User: How does this 66-residue minibinder sit on its target, a bacterial protein annotated as "Pathogenicity locus"?

Target: MTATLKDLQRIPGVGPSLARDLADLGYRGVDELSGHDPQRMYERLMELRGQHIDRCVLYVFRLAVYFAEGGREPDRLKWWNWKDSKTS

Starting design: MSELEEVLEYAEFVLENDEVSPETIELLEESAEEFEKYYKNPEESIYFIALEAIIEAIKEKYEERQ

Backbone model:
């Protein structure tokens, strides 16, 4: 568990709370995130907690999957760049 | 809009919500810490001060609900 939480925190934007969230969803390390759907992860977490969770968690989950799949583009490692598209 | 202004705008949105989470607070605090280290400049200092104030307000609101 401690090694899992430490490994998950290598993801930019993932601190102790979010690492706990990912571990509670069953992910034991960054590599296990590859190929997973961030929207599904967010929905599963809210179901697990029984309450609404702020949408920033979805943005970090998008970043986390990108990172797990080998993405390293600097602008993509900033969680606020994973927000939904603005309508103008 | 600078990255700091984007994060501040989001933090203001979070403060207006009834549901705040430890993940949100942690994420915002880490972002503010990063801005302090790597993106600081005179203009962003005013927005940085505002961001810190909003984060503290969010934390207070969260603690009132516990």
């Amino acid at each position: 568990m401690t090694a899992t939480l430490k490994d998950l925190q290598r993801i930019p934007g993932v601190g102790p709370s979010l690492a706990r969230d990912l571990a509670d969803l069953g992910y034991r390390g960054v590599d296990e995130l590859s190929g997973h759907d961030p929207q599904r992860m967010y929905e599963r977490l809210m179901e697990l907690r029984g309450q609404h969770i702020d949408r920033c968690v979805l943005y970090v989950f998008r970043l986390a999957v990108y990172f797990a799949e080998g993405g390293r583009e600097p602008d993509r490692l900033k969680w606020w760049n994973w927000k939904d598209s603005k309508t103008s | 809009m600078s990255e700091l202004e984007e994060v501040l705008e989001y933090a203001e949105f979070v403060l207006e919500n009834d549901e705040v989470s430890p993940e949100t607070i942690e994420l915002l605090e880490e972002s503010a810490e990063e801005f302090e280290k790597y993106y600081k400049n005179p203009e962003e200092s005013i927005y940085f001060i505002a961001l810190e104030a909003i984060i503290e307000a969010i934390k207070e609101k969260y603690e009132e609900r516990q």

Reply: The binder's first helix lays Glu3, Val7 and Tyr10 along target Lys78, Trp79 and Trp80, with the tyrosine reaching to target Asp54 and Cys56. Its second helix runs from the target's Gly13 to Asp21 stretch across to the same tryptophans. All structures and outcomes here come from computation, not from measurement.

User: Does E3W/E26Q loosen the binder's hold on the target?

Reply: Yes, the predicted hold is far weaker. Binder Glu3 forms a salt bridge with target Lys78, while binder Glu26 hydrogen-bonds to target Ser17, including its backbone. Removing both negative charges may undermine these sites, but the variant has no reliable pose, so its new contacts are unknown.

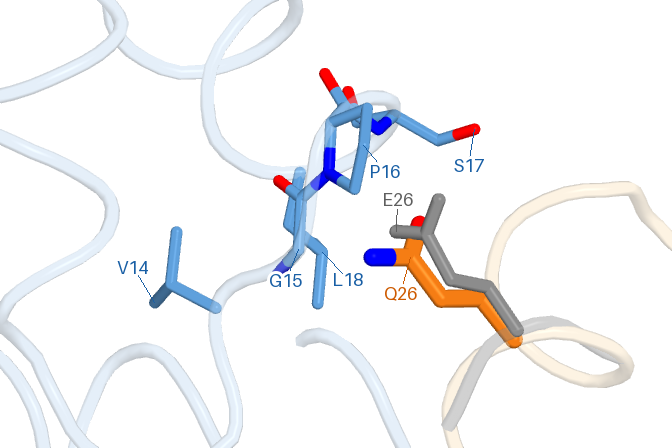
E26Q is overlaid on the earlier pose near target Gly15, Pro16 and Ser17, with the old side chain gray, the new one orange and target residues blue. Throughout, dashed lines are the polar contacts of just the one model drawn; the text follows the consensus of the predictions, so the two can differ.

User: Sort E26L/L27W into one of three bins: stronger binder, weaker binder or no change.

Reply: Weaker binder, by a large predicted margin. Leucine cannot make binder Glu26's side-chain hydrogen bonds to target Ser17. Tryptophan may also be too large for the space binder Leu27 fills among target Gly13, Cys56, Val60 and Trp79. No dependable placement emerges, and either change could be responsible.

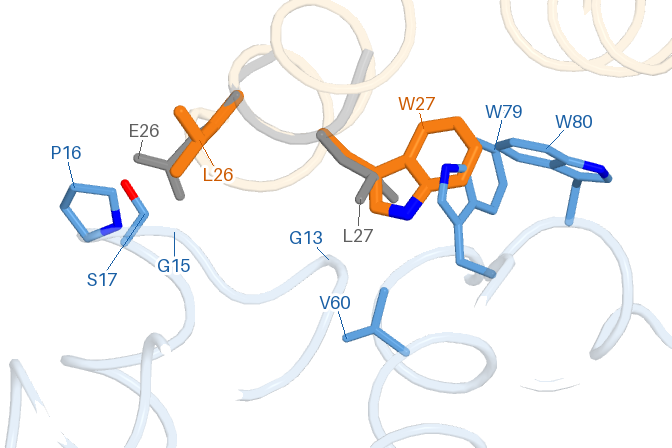
E26L/L27W is overlaid on the earlier pose beside target Gly13, Ser17, Val60 and Trp79.

User: Is S31N an improvement over the working design?

Reply: No, it is predicted to be a big step backward. Ser31, on the binder's second helix, hydrogen-bonds to target Trp79, whereas asparagine only grazes Trp79 and Trp80. Binder Val7 also loses touch with target Trp79, and a new salt bridge from binder Glu6 to target Lys83 does not compensate. The longer amide probably fits poorly where the small hydroxyl sits.

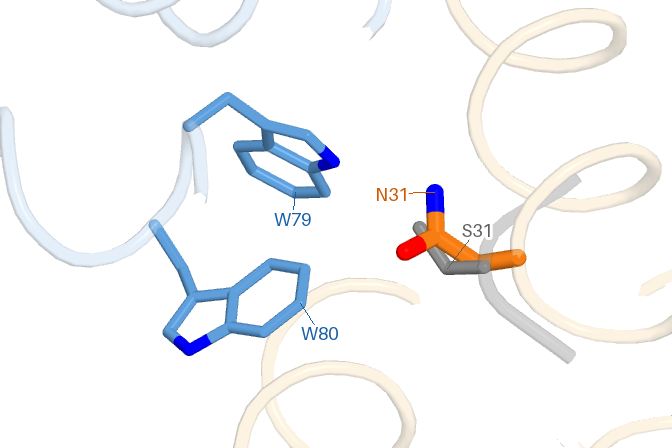
S31N is shown with target Trp79 and Trp80.

User: Does E23W/L27Y reduce the binder's grip?

Reply: Yes, the modelled grip is reduced. Binder Glu23 lies against target Ser17, Leu18, Asp21 and Val57, but the tryptophan meets Asp54, Cys56, Val57 and Trp79 in a different pose. Binder Tyr27 touches and hydrogen-bonds to target Trp79, giving up leucine's other contacts. The bulky rings may not fit the original arrangement.

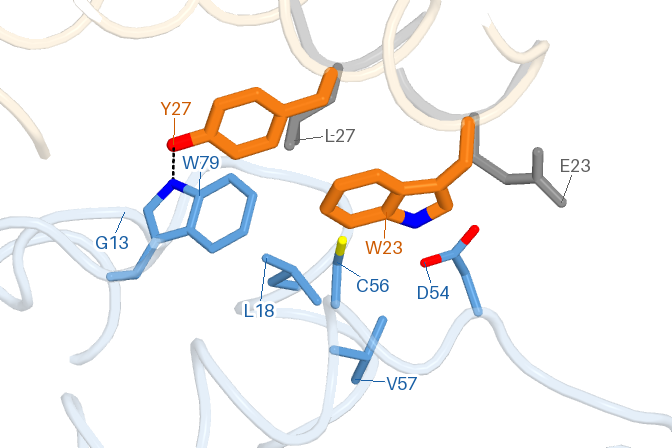
E23W/L27Y is shown near target Asp54, Cys56, Val57 and Trp79, with the old binder laid onto the new pose.

User: Where does Y10F belong: stronger, weaker or unchanged?

Reply: Much weaker, according to the prediction. Binder Tyr10 hydrogen-bonds to target Asp54 and the Cys56 backbone. Phenylalanine still rests against target Asp54 and Trp79, but loses those bonds and the packing with Cys56 and Tyr59. Since only the hydroxyl is removed, that group appears to anchor the ring.

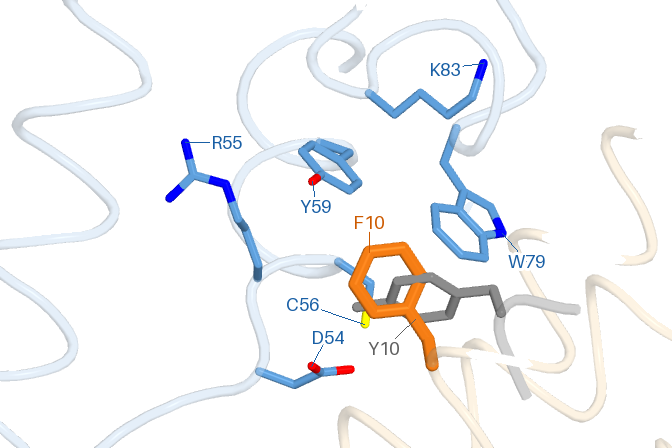
Y10F is shown among target Asp54, Cys56, Tyr59 and Trp79.

User: Does E3D improve on the working design?

Reply: Yes, it is a predicted improvement, and E3D joins the working design. Binder Asp3 keeps the salt bridge to target Lys78 and the packing against Lys78 and Trp80, and adds a hydrogen bond to Trp80. Binder Glu6 now touches that tryptophan too. The shorter side chain seems to position the same charge more favorably.

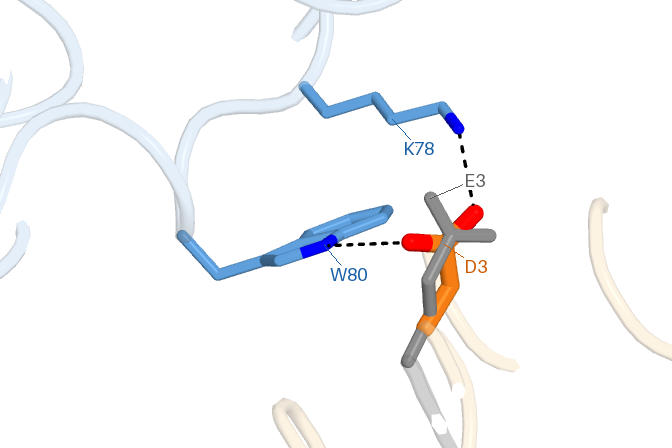
E3D is shown beside target Lys78 and Trp80.

User: Does E19R weaken the hold?

Reply: Yes, the computed hold drops sharply. In the working design, binder loop residue Glu19 hydrogen-bonds to target His52 and sits near the like-charged Asp54. Arginine might seem a natural partner for that aspartate, yet the variant finds no convincing pose. Losing the histidine bond or adding bulk could be the cause.

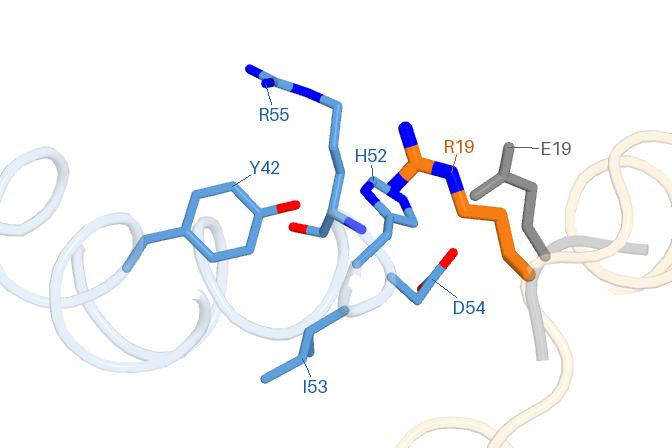
E19R is overlaid on the earlier pose near target His52, Asp54 and Arg55.

User: Is M1Q/E6A stronger, weaker or the same?

Reply: Weaker, in the prediction. Binder position 1 has no lasting target contact as either residue. Binder Ala6 still touches target Trp80, as glutamate does, while binder Glu26 loses contact with target Pro16. These small differences do not clearly explain the decline.

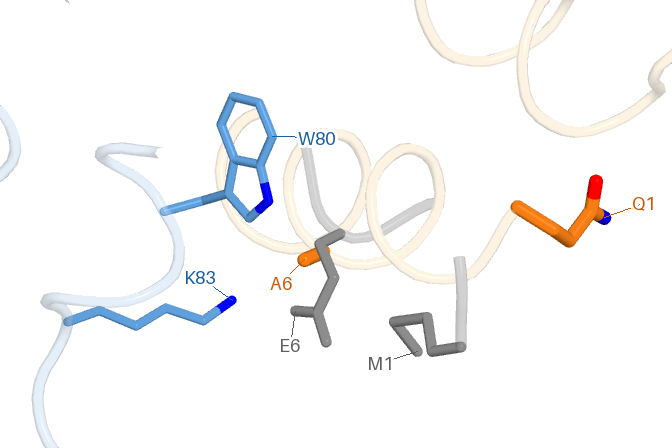
The M1Q/E6A variant is shown with target Trp80 and Lys83.

User: Is Y10E/S31T a step forward?

Reply: No, it is a large predicted step back, with no trustworthy pose. Glutamate removes binder Tyr10's ring and would put a negative charge near target Asp54. Threonine keeps a hydroxyl at binder position 31, but its extra methyl might crowd target Trp79. Their effects cannot be separated here.

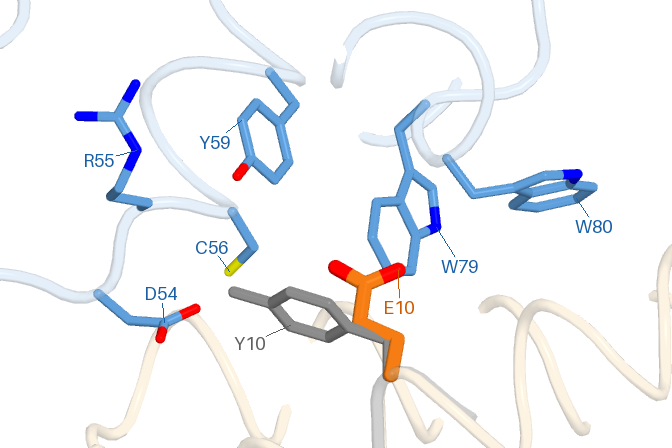
Y10E is overlaid on the earlier pose among target Asp54, Cys56, Tyr59 and Trp79.

User: Does D3I reduce how well the binder holds on?

Reply: Yes, the expected hold is greatly reduced. Isoleucine can form neither binder Asp3's salt bridge to target Lys78 nor its hydrogen bond to Trp80. The binder adopts another pose, with Ile3 against target Cys56 and Val57, which suggests that the acid helps set its orientation.

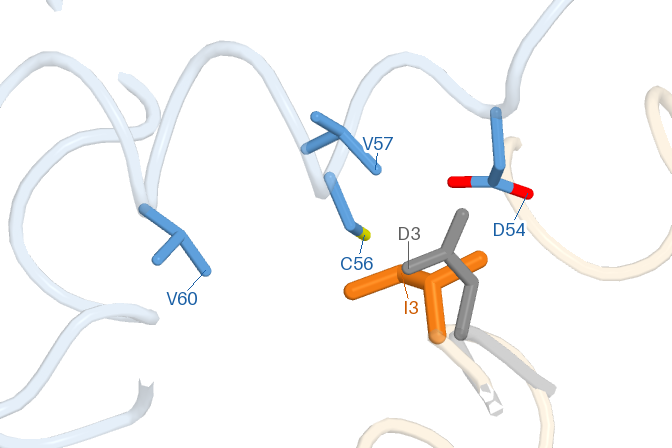
D3I is shown near target Cys56 and Val57, with the old binder laid onto the new pose.

User: Which bin takes V7L/E26R: stronger, weaker or no change?

Reply: Weaker, and the predicted loss is large. Binder Val7 contacts target Trp79 and Trp80, but leucine reaches only Trp80, from which binder Asp3 and Glu6 come away. Binder Arg26 touches target Ser17 without glutamate's hydrogen bonds. That serine lies at the start of a helix, where exposed backbone NH groups generally favor an acid, though either change may contribute.

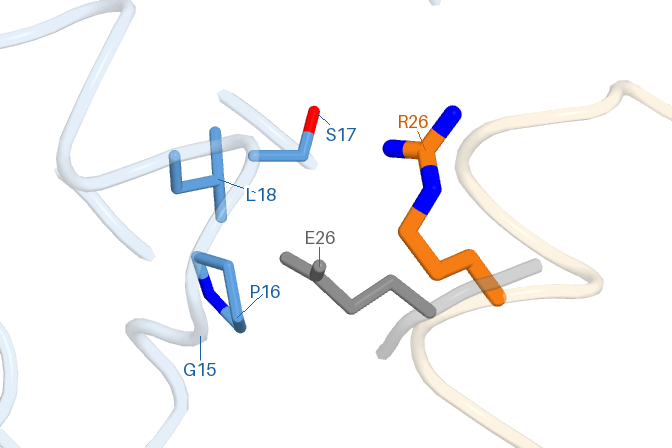
E26R is shown with target Gly15, Pro16, Ser17 and Leu18.

User: With binder Asp3 in place, is Y10F an improvement?

Reply: No, it is again a major predicted setback. Binder Phe10 now lies against target Tyr59, Trp79 and Lys83, without tyrosine's hydrogen bonds to Asp54 and Cys56. The ring settles differently in the two backgrounds but fares poorly in both, strengthening the case for the hydroxyl.

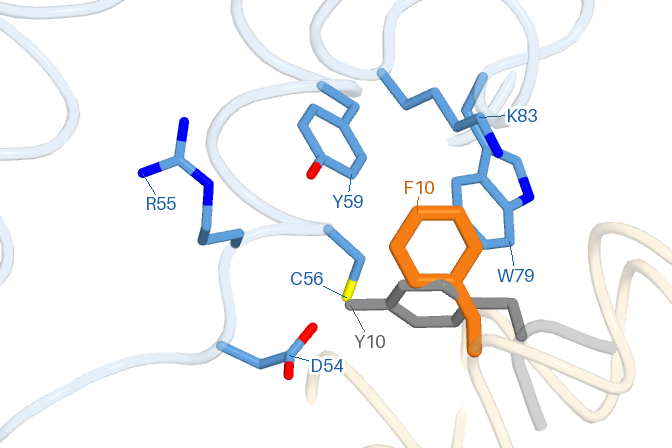
Y10F is shown with target Asp54, Cys56, Tyr59, Trp79 and Lys83.

User: Does E6A alone loosen the hold?

Reply: Yes, the modelled hold is looser, so this change could account for the M1Q/E6A result. Both side chains at binder position 6 touch target Trp80, leaving the contacts uninformative. One possibility is that glutamate offers a useful attraction to nearby target Lys83.

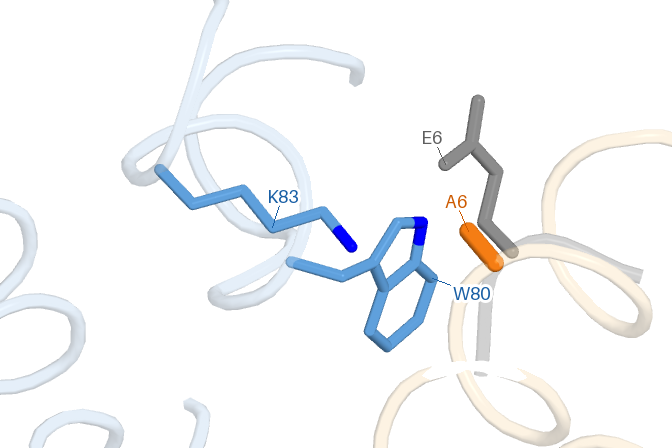
E6A is shown beside target Trp80 and Lys83.

User: Sort E23Q/E30M: stronger, weaker or unchanged?

Reply: Stronger, by prediction, and both changes join E3D in the working design. Binder Glu23 sits close to the negative charge of target Asp21, whereas neutral glutamine hydrogen-bonds to it and stays against Leu18 and Val57. Binder Glu30 only brushes the target loop of Gly13, Val14 and Gly15, while methionine settles onto it. Relieved repulsion and better packing are both plausible, and neither is tested alone.

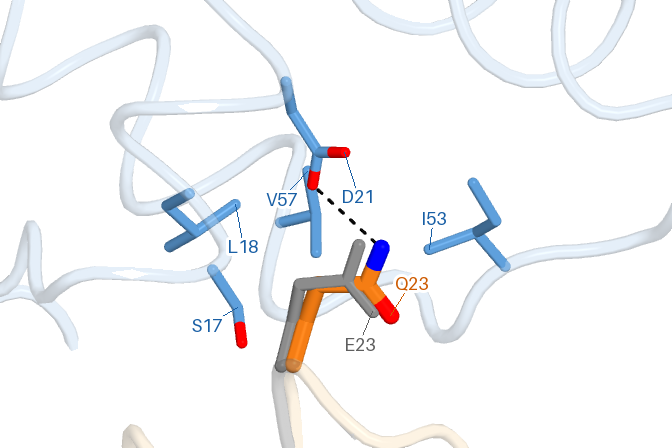
E23Q is shown among target Ser17, Leu18, Asp21 and Val57.

User: Does L27N/F35I improve on this working design?

Reply: No, it is a predicted step backward. Binder Asn27 touches and hydrogen-bonds to target Trp79 but lacks leucine's contacts with Gly13, Cys56 and Val60. Binder Ile35 loses phenylalanine's contact with target Trp80, and binder Tyr10 loses its bond to the target Cys56 backbone. The new polar contact apparently cannot replace the lost nonpolar packing.

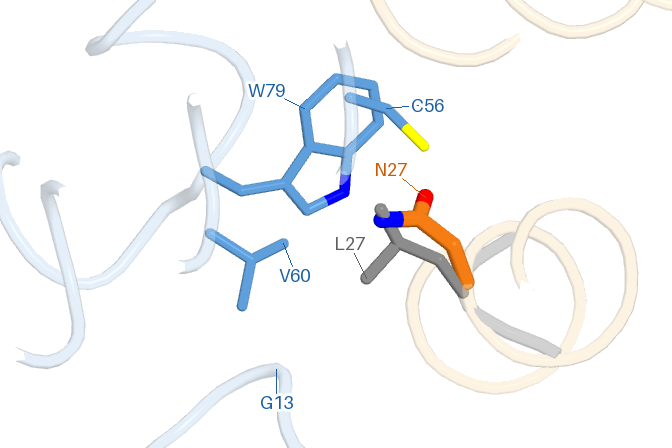
L27N is shown with target Gly13, Cys56, Val60 and Trp79.

User: Does D3E/L27D weaken the grip?

Reply: Yes, the predicted grip is far weaker, and no reliable pose remains. Binder position 3 reverts to glutamate, which in the starting design pairs with target Lys78 but lacks aspartate's hydrogen bond to Trp80. Since that design does dock, the likelier culprit is a charge placed in binder Leu27's largely nonpolar site, although this variant does not isolate it.

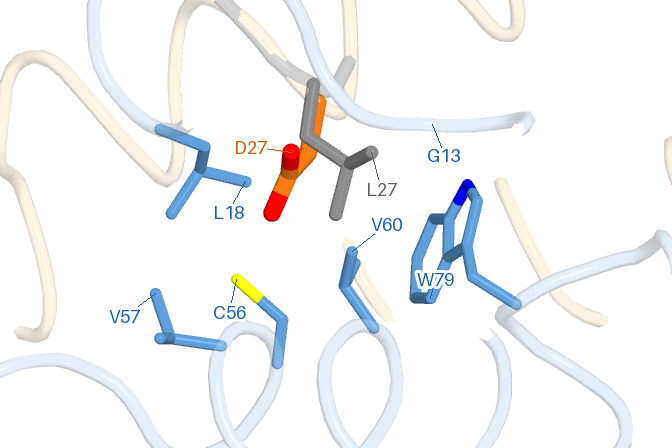
L27D is overlaid on the earlier pose among target Gly13, Cys56, Val60 and Trp79.

User: Is E6I/F35H a stronger binder, a weaker one or no different?

Reply: A weaker one, as computed. Binder Glu6 forms a salt bridge with target Lys83 in the working design, which isoleucine cannot do. Binder Ile6 and His35 both maintain contact with target Trp80, but binder Val7 slips off Trp79. The lost charge pair or the more polar ring could each matter.

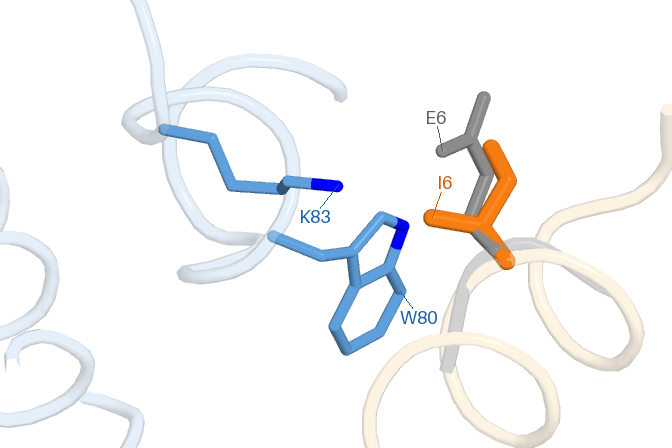
E6I is shown beside target Trp80 and Lys83.

User: Which design is best overall?

Reply: The one carrying E3D/E23Q/E30M, which has a confidently modelled interface and is predicted to bind far better than the start.

Final design: MSDLEEVLEYAEFVLENDEVSPQTIELLEMSAEEFEKYYKNPEESIYFIALEAIIEAIKEKYEERQ

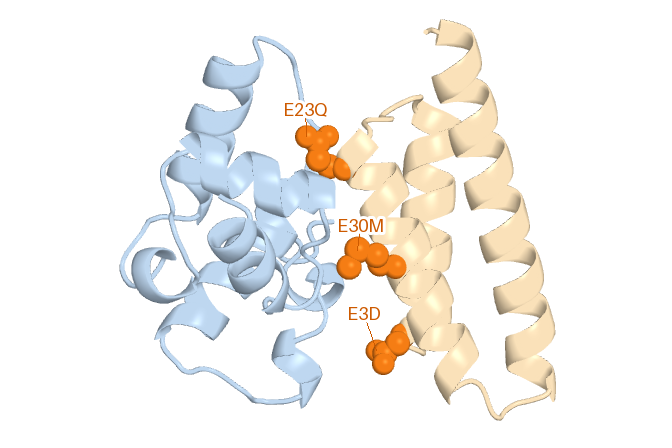
The whole final complex is shown with the target pale blue, the binder pale orange and the side chains from E3D/E23Q/E30M as orange spheres.

User: What does this target want from a binder?

Reply: The predictions favor close packing around target Trp79 and Trp80, framed by well-placed polar groups. On the binder's first helix, that means a short acid at position 3 for target Lys78 and Trp80, glutamate at 6 near target Lys83, and tyrosine at 10 to bond with target Asp54 and Cys56. On the second helix, a small serine at 31 suits target Trp79, and in the loop, binder Glu19 is preferred over arginine beside target His52.

Evidence from paired changes is less direct. It favors binder Val7, Leu27 and Phe35 against the target tryptophans, binder Glu26 at target Ser17, and neutral Gln23 together with nonpolar Met30, facing target Asp21 and the Gly13 loop respectively. The predictions argue against removing binder Tyr10's hydroxyl, giving up the acids at 3, 6, 19 or 26, enlarging Ser31, or replacing Leu27 with an aromatic, polar or charged side chain.